User: The target is the bacterial addiction module toxin RelE. Where does this minibinder sit on it?

Target sequence: MRIRWEEDAIIDLVALRAYIAKDNPAAALSLAERITAKAELLADQPLLGEPGRIHNTRELVVTNTPYTLIYHAAAETISILRVLHQARRWPTGQTL

Starting binder: NEAAVDASVKSYEIQLKVIRTNPEGLAKHFIMILEQVLDEESAKVLERALEAAEGIKAEVFENATEKQKKRINKLLDQIKAKAEELKKLAAQ

Here is the predicted structure of the unmutated complex.
């Protein structure tokens, strides 16, 4: 299966890196490595995440981080929809 | 300080791999860089990150329209100009 990062997930990733790298570049690097490595697992294990709060989505906690991948698994493609901090109230009256 | 710069560049390179096939993603990446308040250490990071972005530009352009290519090149020029401005401030 292919991993596709949707625009909102790319924006999430860019913003979280920038926020962390300002004060801790090593932590930003480690987090970027962990998030992308976890997403790559979904190519072989599309059901690794739990069924999500929104229909047709799944949620996968990035191990040892406060971040969760929100994704959709289709026949040939894993679409990474969001990269969200666990403390963030979601969905906050919003859908993906 | 060299380690901090190196870590920042490596994290940008990882982001660029995620963006690799998405011209709109690359444009958004550059817009966010331009919107940040940057200091003189950021100029060094930007120069190295621009080298990494040039390395993937050909691949991104395989999936880009001519309009998207023009937009990406314009954003790159703006980032280069900003990096030069920060270097001048650092030299004061």
């Amino acid at each position: 299966m292919r991993i596709r990062w949707e625009e909102d997930a790319i924006i999430d990733l860019v913003a979280l890196r920038a926020y962390i790298a300002k004060d801790n570049p090593a932590a930003a690097l480690s987090l970027a490595e962990r998030i992308t490595a976890k997403a790559e697992l979904l190519a072989d294990q599309p059901l690794l995440g739990e069924p999500g709060r929104i229909h047709n989505t799944r949620e996968l906690v990035v191990t040892n981080t406060p971040y969760t991948l929100i994704y959709h698994a289709a026949a040939e493609t894993i679409s990474i929809l969001r990269v969200l901090h666990q403390a963030r109230r979601w969905p906050t009256g919003q859908t993906l | 300080n060299e380690a901090a710069v190196d870590a920042s560049v490596k994290s940008y390179e990882i982001q660029l791999k995620v963006i690799r096939t998405n011209p709109e993603g690359l444009a958004k990446h550059f817009i966010m860089i331009l919107e940040q308040v940057l200091d003189e250490e950021s100029a060094k990071v930007l120069e190295r990150a621009l080298e990494a972005a040039e390395g993937i530009k050909a691949e991104v352009f395989e999936n880009a329209t001519e309009k998207q290519k023009k937009r990406i090149n314009k954003l790159l020029d703006q980032i280069k100009a900003k990096a030069e401005e920060l270097k001048k401030l650092a030299a004061q």

Advisor: Its first two helices lie against a mostly helical target surface that includes I10, V14, R17 and L29, along with W5 on a strand. All structures and binding effects described here are computed predictions, not laboratory measurements.

User: What happens with binder edits L16->F, H29->F and E51->K, in helices 1, 2 and 3?

Advisor: This candidate comes out far ahead in the prediction and becomes the running best. Binder F29 rests against target V14, which histidine only grazes, while positions 16 and 51 make no lasting target contact. Better hydrophobic packing may outweigh the lost hydrogen bonds to target R17, but no edit is isolated.

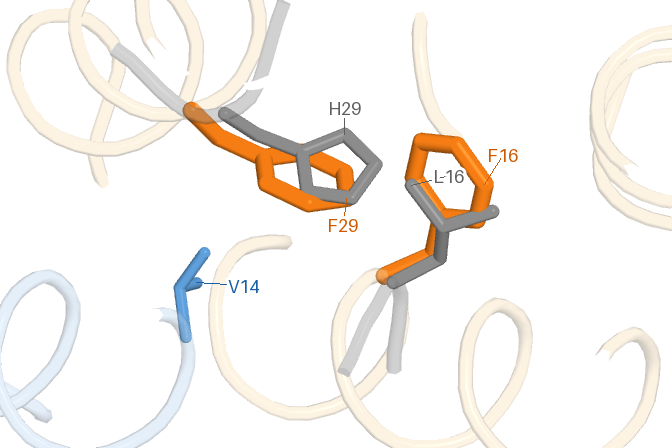
H29->F and L16->F are shown with target V14, with old side chains gray, new ones orange and target residues blue. In every panel, a dashed line is a polar contact in that particular model; the text follows the consensus of the predictions, so the two can differ.

User: And adding A7->L in helix 1 with K28->M in helix 2?

Advisor: The prediction puts the pair far ahead, so both carry forward. Binder L7 adds target A26 to its neighbours P25 and L29. M28 trades a salt bridge with target E7 for packing, and binder T21 gains a hydrogen bond to the backbone of target W5.

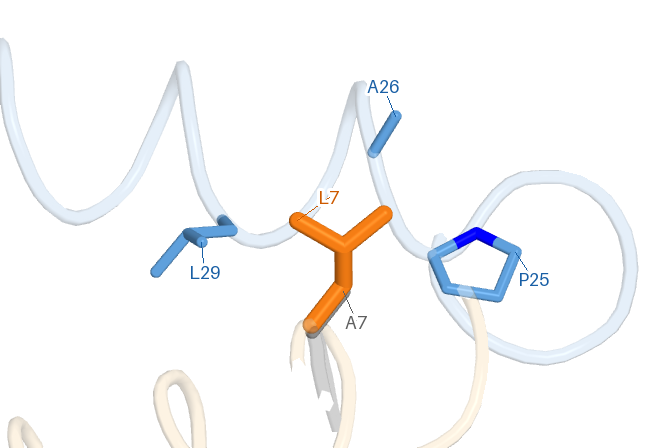
A7->L is shown with target P25, A26 and L29.

User: What about the reversal L7->A?

Advisor: It comes out ahead and is the new running best. Alanine keeps target P25 and L29, and binder S11 now reaches L29 too, perhaps because there is more room. With position 7 restored, K28->M stands as a gain on its own.

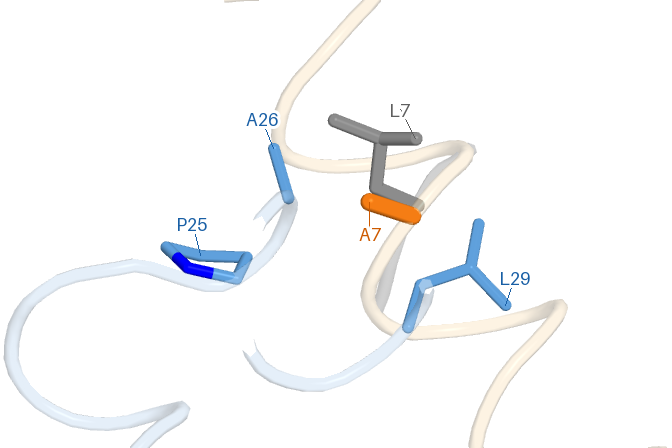
L7->A appears beside target P25, A26 and L29.

User: How do S11->L and Q15->F in helix 1 fare with F29->I?

Advisor: They fall behind in the prediction. Binder F15 spreads from target V14 onto L13 and R17, but position 11 exchanges target L29 for A28, and I29 loses target E7. The cost cannot be assigned to one edit.

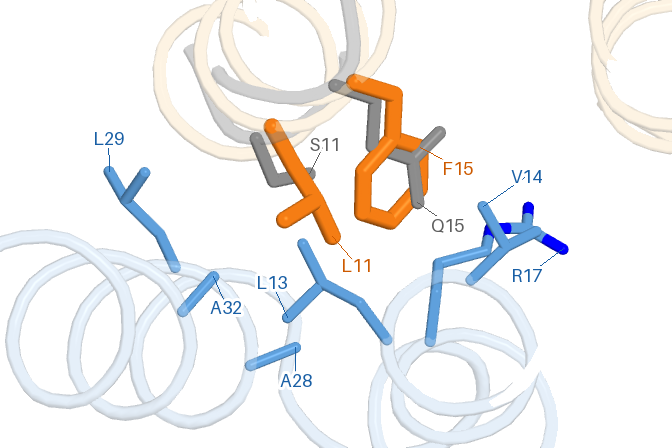
S11->L and Q15->F are drawn with target L13, V14, R17, A28 and L29.

User: What does S8->M do in helix 1?

Advisor: It comes out about level, so serine stays. Methionine lies against target A21 and P25, where serine only brushes P25, yet the added contact brings no clear predicted benefit.

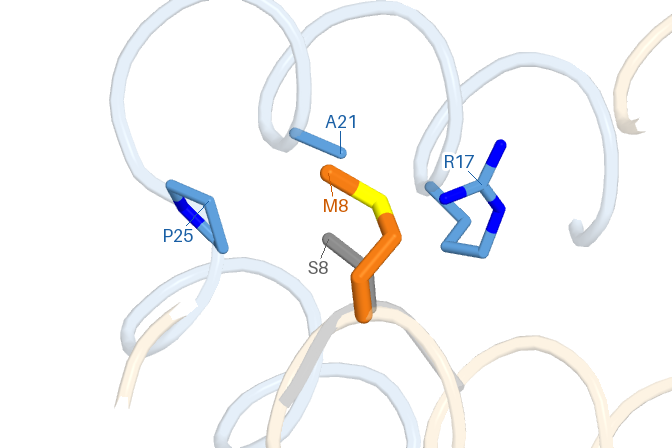
S8->M is shown with target R17, A21 and P25.

User: And S8->T and F29->M with the loop edit E40->Y?

Advisor: The prediction is roughly unchanged, and none is kept. Binder T8 remains peripheral, M29 preserves phenylalanine's contacts with target E7 and I10, and Y40 gains a hydrogen bond to target R17. Packing lost elsewhere may offset that bond.

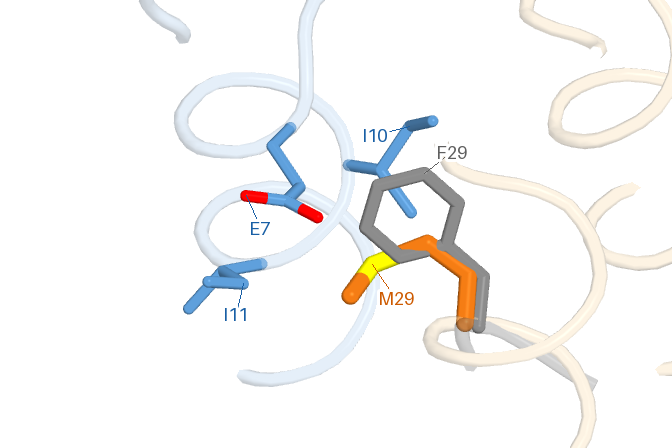
F29->M appears with target E7, I10 and I11.

User: What about Q15->R with E24->P and Q36->G in helix 2?

Advisor: This candidate lands far behind, with no reliable predicted placement. Proline removes binder E24's salt bridge to target R4, arginine brings positive charge near target R17, and both proline and glycine can destabilize helices. Any of these might contribute.

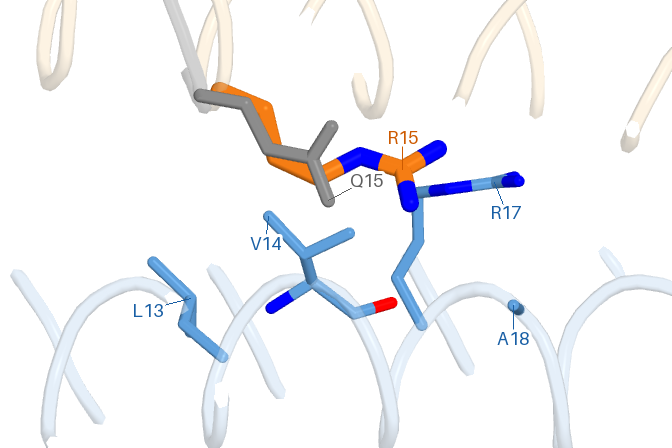
Q15->R is overlaid on the earlier pose with target L13, V14, R17 and A18.

User: How about Q15->L, M28->K and E35->K?

Advisor: Together they come out far behind. Binder L15 widens its packing, K28 regains the salt bridge to target E7, and position 35 stays off the interface. However, binder T21 loses its hold on target I3, R4 and W5, which suggests that the strand matters more than this salt bridge.

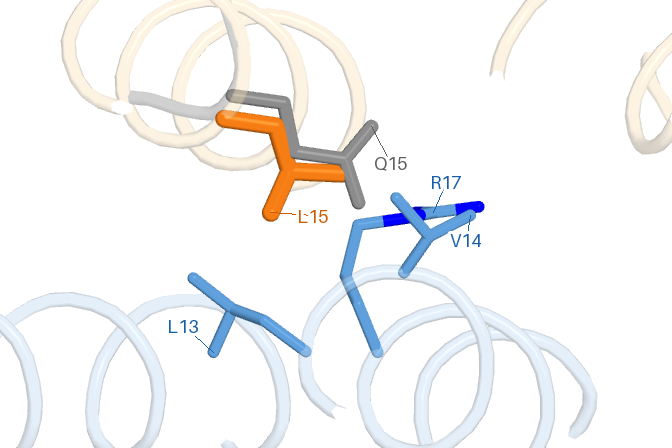
Q15->L is drawn with target L13, V14 and R17.

User: And E24->S alone?

Advisor: The prediction places it far behind. Serine cannot replace the salt bridge to target R4 and only skims E7, while binder F29 loses target E7 and I10. The charge pair probably helps hold helix 2 in position.

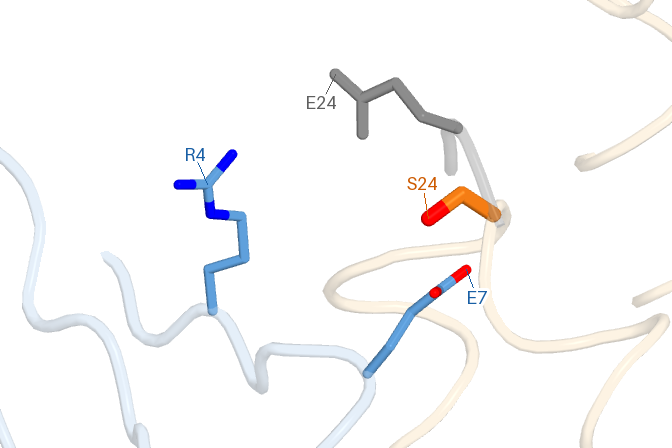
E24->S is shown with target R4 and E7.

User: What follows from A4->L and T21->V in helix 1, plus E24->F?

Advisor: They come out far behind, and the binder's predicted position is uncertain. Binder A4 hardly meets target P25 to begin with, but T21 hydrogen-bonds to the target W5 backbone and E24 pairs with target R4. Losing both hydroxyl and carboxylate is a plausible cause.

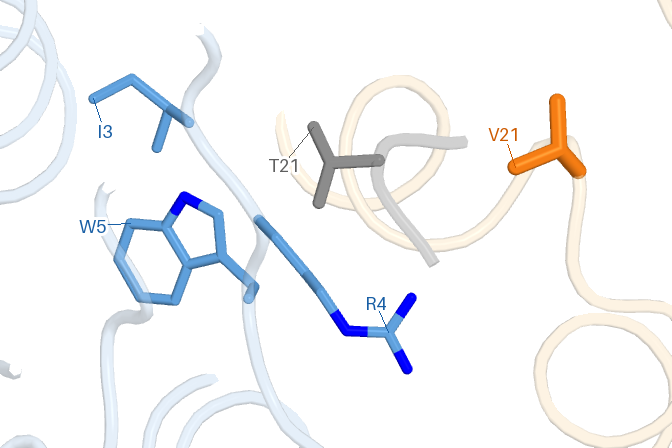
T21->V is overlaid on the earlier pose with target I3, R4 and W5.

User: What about Y12->I and T21->W, both in helix 1?

Advisor: This pair also ends far behind in the prediction. Binder I12 still touches target R17 but cannot make tyrosine's hydrogen bond. W21 leaves the target strand, and binder N22 and E24 lose their bonds to target R4, so tryptophan may be too bulky here.

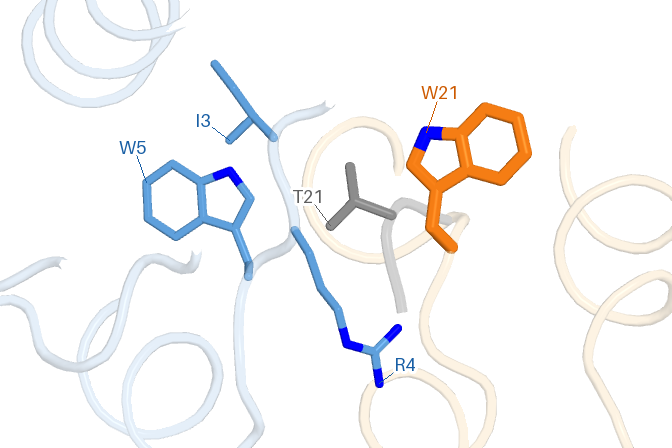
T21->W appears with target I3, R4 and W5.

User: And N22->W, in the loop after helix 1, with F29->I?

Advisor: The candidate falls far behind. Binder N22 hydrogen-bonds to target R4 and the W5 backbone, whereas W22 sits among target V14, A28, L29 and A32, suggesting a shifted binder. I29 keeps target I10 but loses E7.

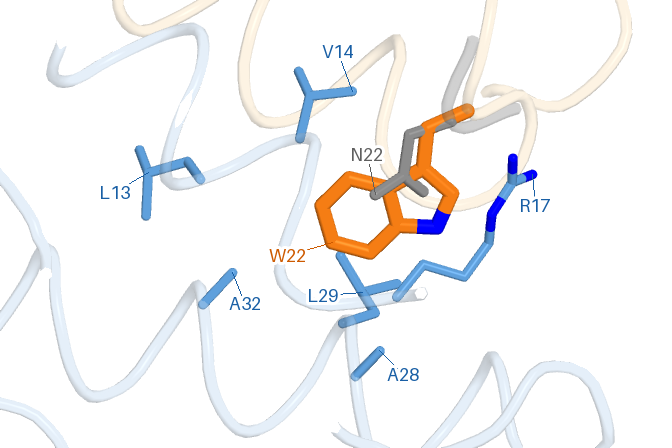
N22->W is shown with target V14, A28, L29 and A32, with the old binder overlaid on the new pose.

User: How do Q15->D, F29->L and the helix 4 edit E85->K do?

Advisor: They come out far behind in the prediction. Binder D15 forms a salt bridge with target R17, but binder Y12 loses that arginine, possibly through competition. Position 29 moves from target E7 and I10 to V14, binder E24 nears the like-charged target E7, and position 85 makes no lasting contact.

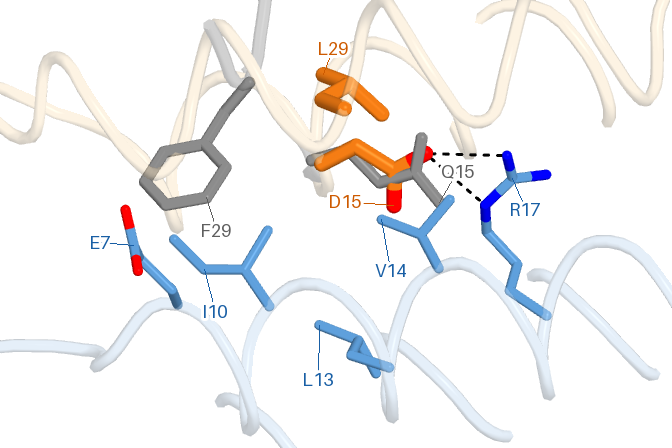
Q15->D and F29->L are drawn with target E7, I10, V14 and R17.

User: What if Q15->L is paired with F29->D?

Advisor: That comes out about even and is not kept. Binder L15 adds target L13 and R17, perhaps compensating for D29's negative charge near target E7. Leucine is therefore tolerable here, which points toward the lysines as the likelier problem in the earlier Q15->L candidate.

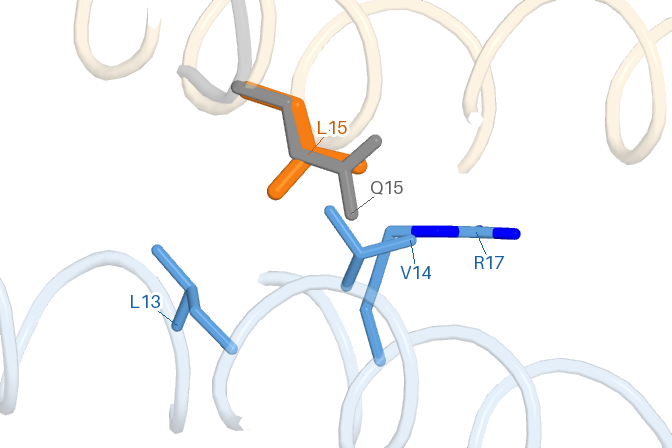
Q15->L appears beside target L13, V14 and R17.

User: And Q15->R with M32->V in helix 2?

Advisor: The prediction leaves them far behind, without a dependable bound arrangement. Both original residues touch target V14. Valine shortens the reach, and arginine may repel target R17, which fits both Q15->R candidates, though neither isolates it.

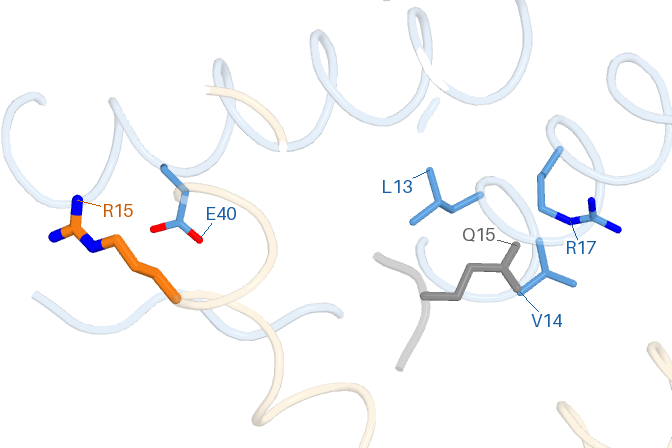
Q15->R is overlaid on the earlier pose with target L13, V14, R17 and E40.

User: What about Q15->Y with F29->N?

Advisor: It is roughly a tie, so the running best stands. Binder Y15 packs more broadly than glutamine and hydrogen-bonds to the target L13 backbone, while N29 keeps target I10 and hydrogen-bonds to E7. The contacts do not explain the lack of gain.

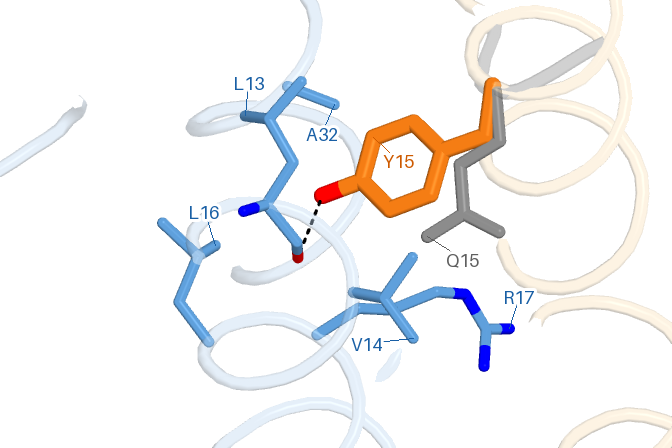
Q15->Y is shown with target L13, V14, R17 and A32.

User: How do I14->M and V18->I in helix 1 fare with N22->T?

Advisor: They finish far behind in the prediction. Binder M14 and I18 both add target T36, but T22 lacks asparagine's hydrogen bond to target R4, and binder T21 slips off target I3 and R4. The looser strand contact may outweigh the added packing.

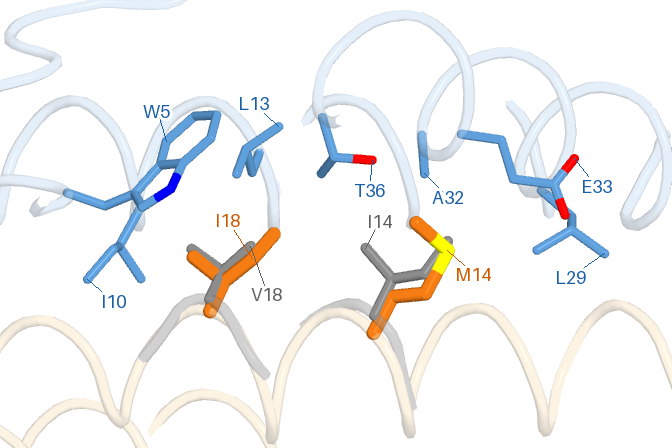
I14->M and V18->I are drawn with target W5, L13, A32, E33 and T36.

User: And V18->R alone?

Advisor: It comes out far behind, with no trustworthy predicted placement. Valine nestles against target W5 and L13, a hydrophobic spot that probably cannot accommodate a long, charged side chain.

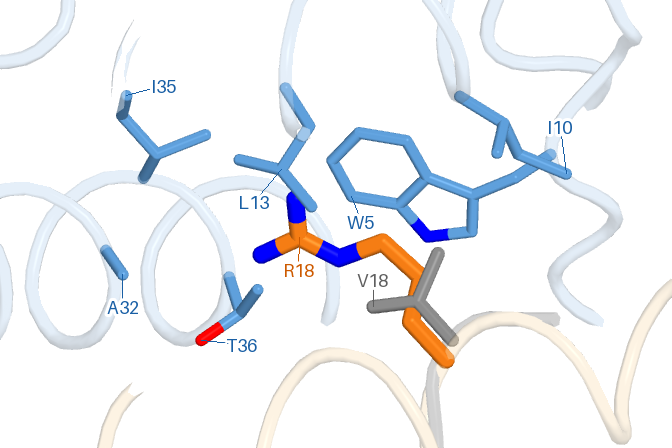
V18->R is overlaid on the earlier pose with target W5, I10, L13 and T36.

User: Which design is best overall?

Advisor: The one left after L7->A, which carries L16->F, K28->M, H29->F and E51->K. It comes out far ahead of the start, with a confidently predicted interface.

Final binder: NEAAVDASVKSYEIQFKVIRTNPEGLAMFFIMILEQVLDEESAKVLERALKAAEGIKAEVFENATEKQKKRINKLLDQIKAKAEELKKLAAQ

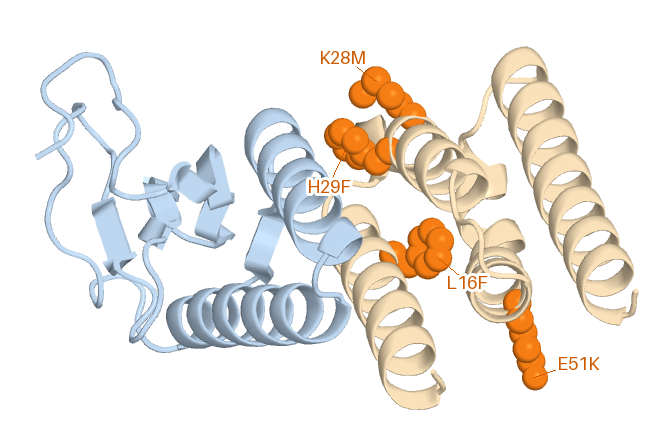
The final complex shows the target in pale blue and the binder in pale orange, with side chains that differ from the start as orange spheres.

User: What does this target want from a binder?

Advisor: The predictions favor polar partners for the target strand from I3 to W5: binder T21 and N22 for hydrogen bonds, and acidic E24 for target R4. Beside them, they favor compact, hydrophobic V18 against target W5 and L13. Along the target helices, the best design sets I14 against target A32 and E33, M32 against target V14, and Y12's hydroxyl at target R17.

Alanine is preferred to leucine at binder position 7, and methionine to lysine at 28. Positions 15 and 29 accept several side chains in combination, although every candidate with a charge at 15 falls far behind. The predictions argue against arginine at 18 and against giving up the strand's polar contacts for extra packing elsewhere.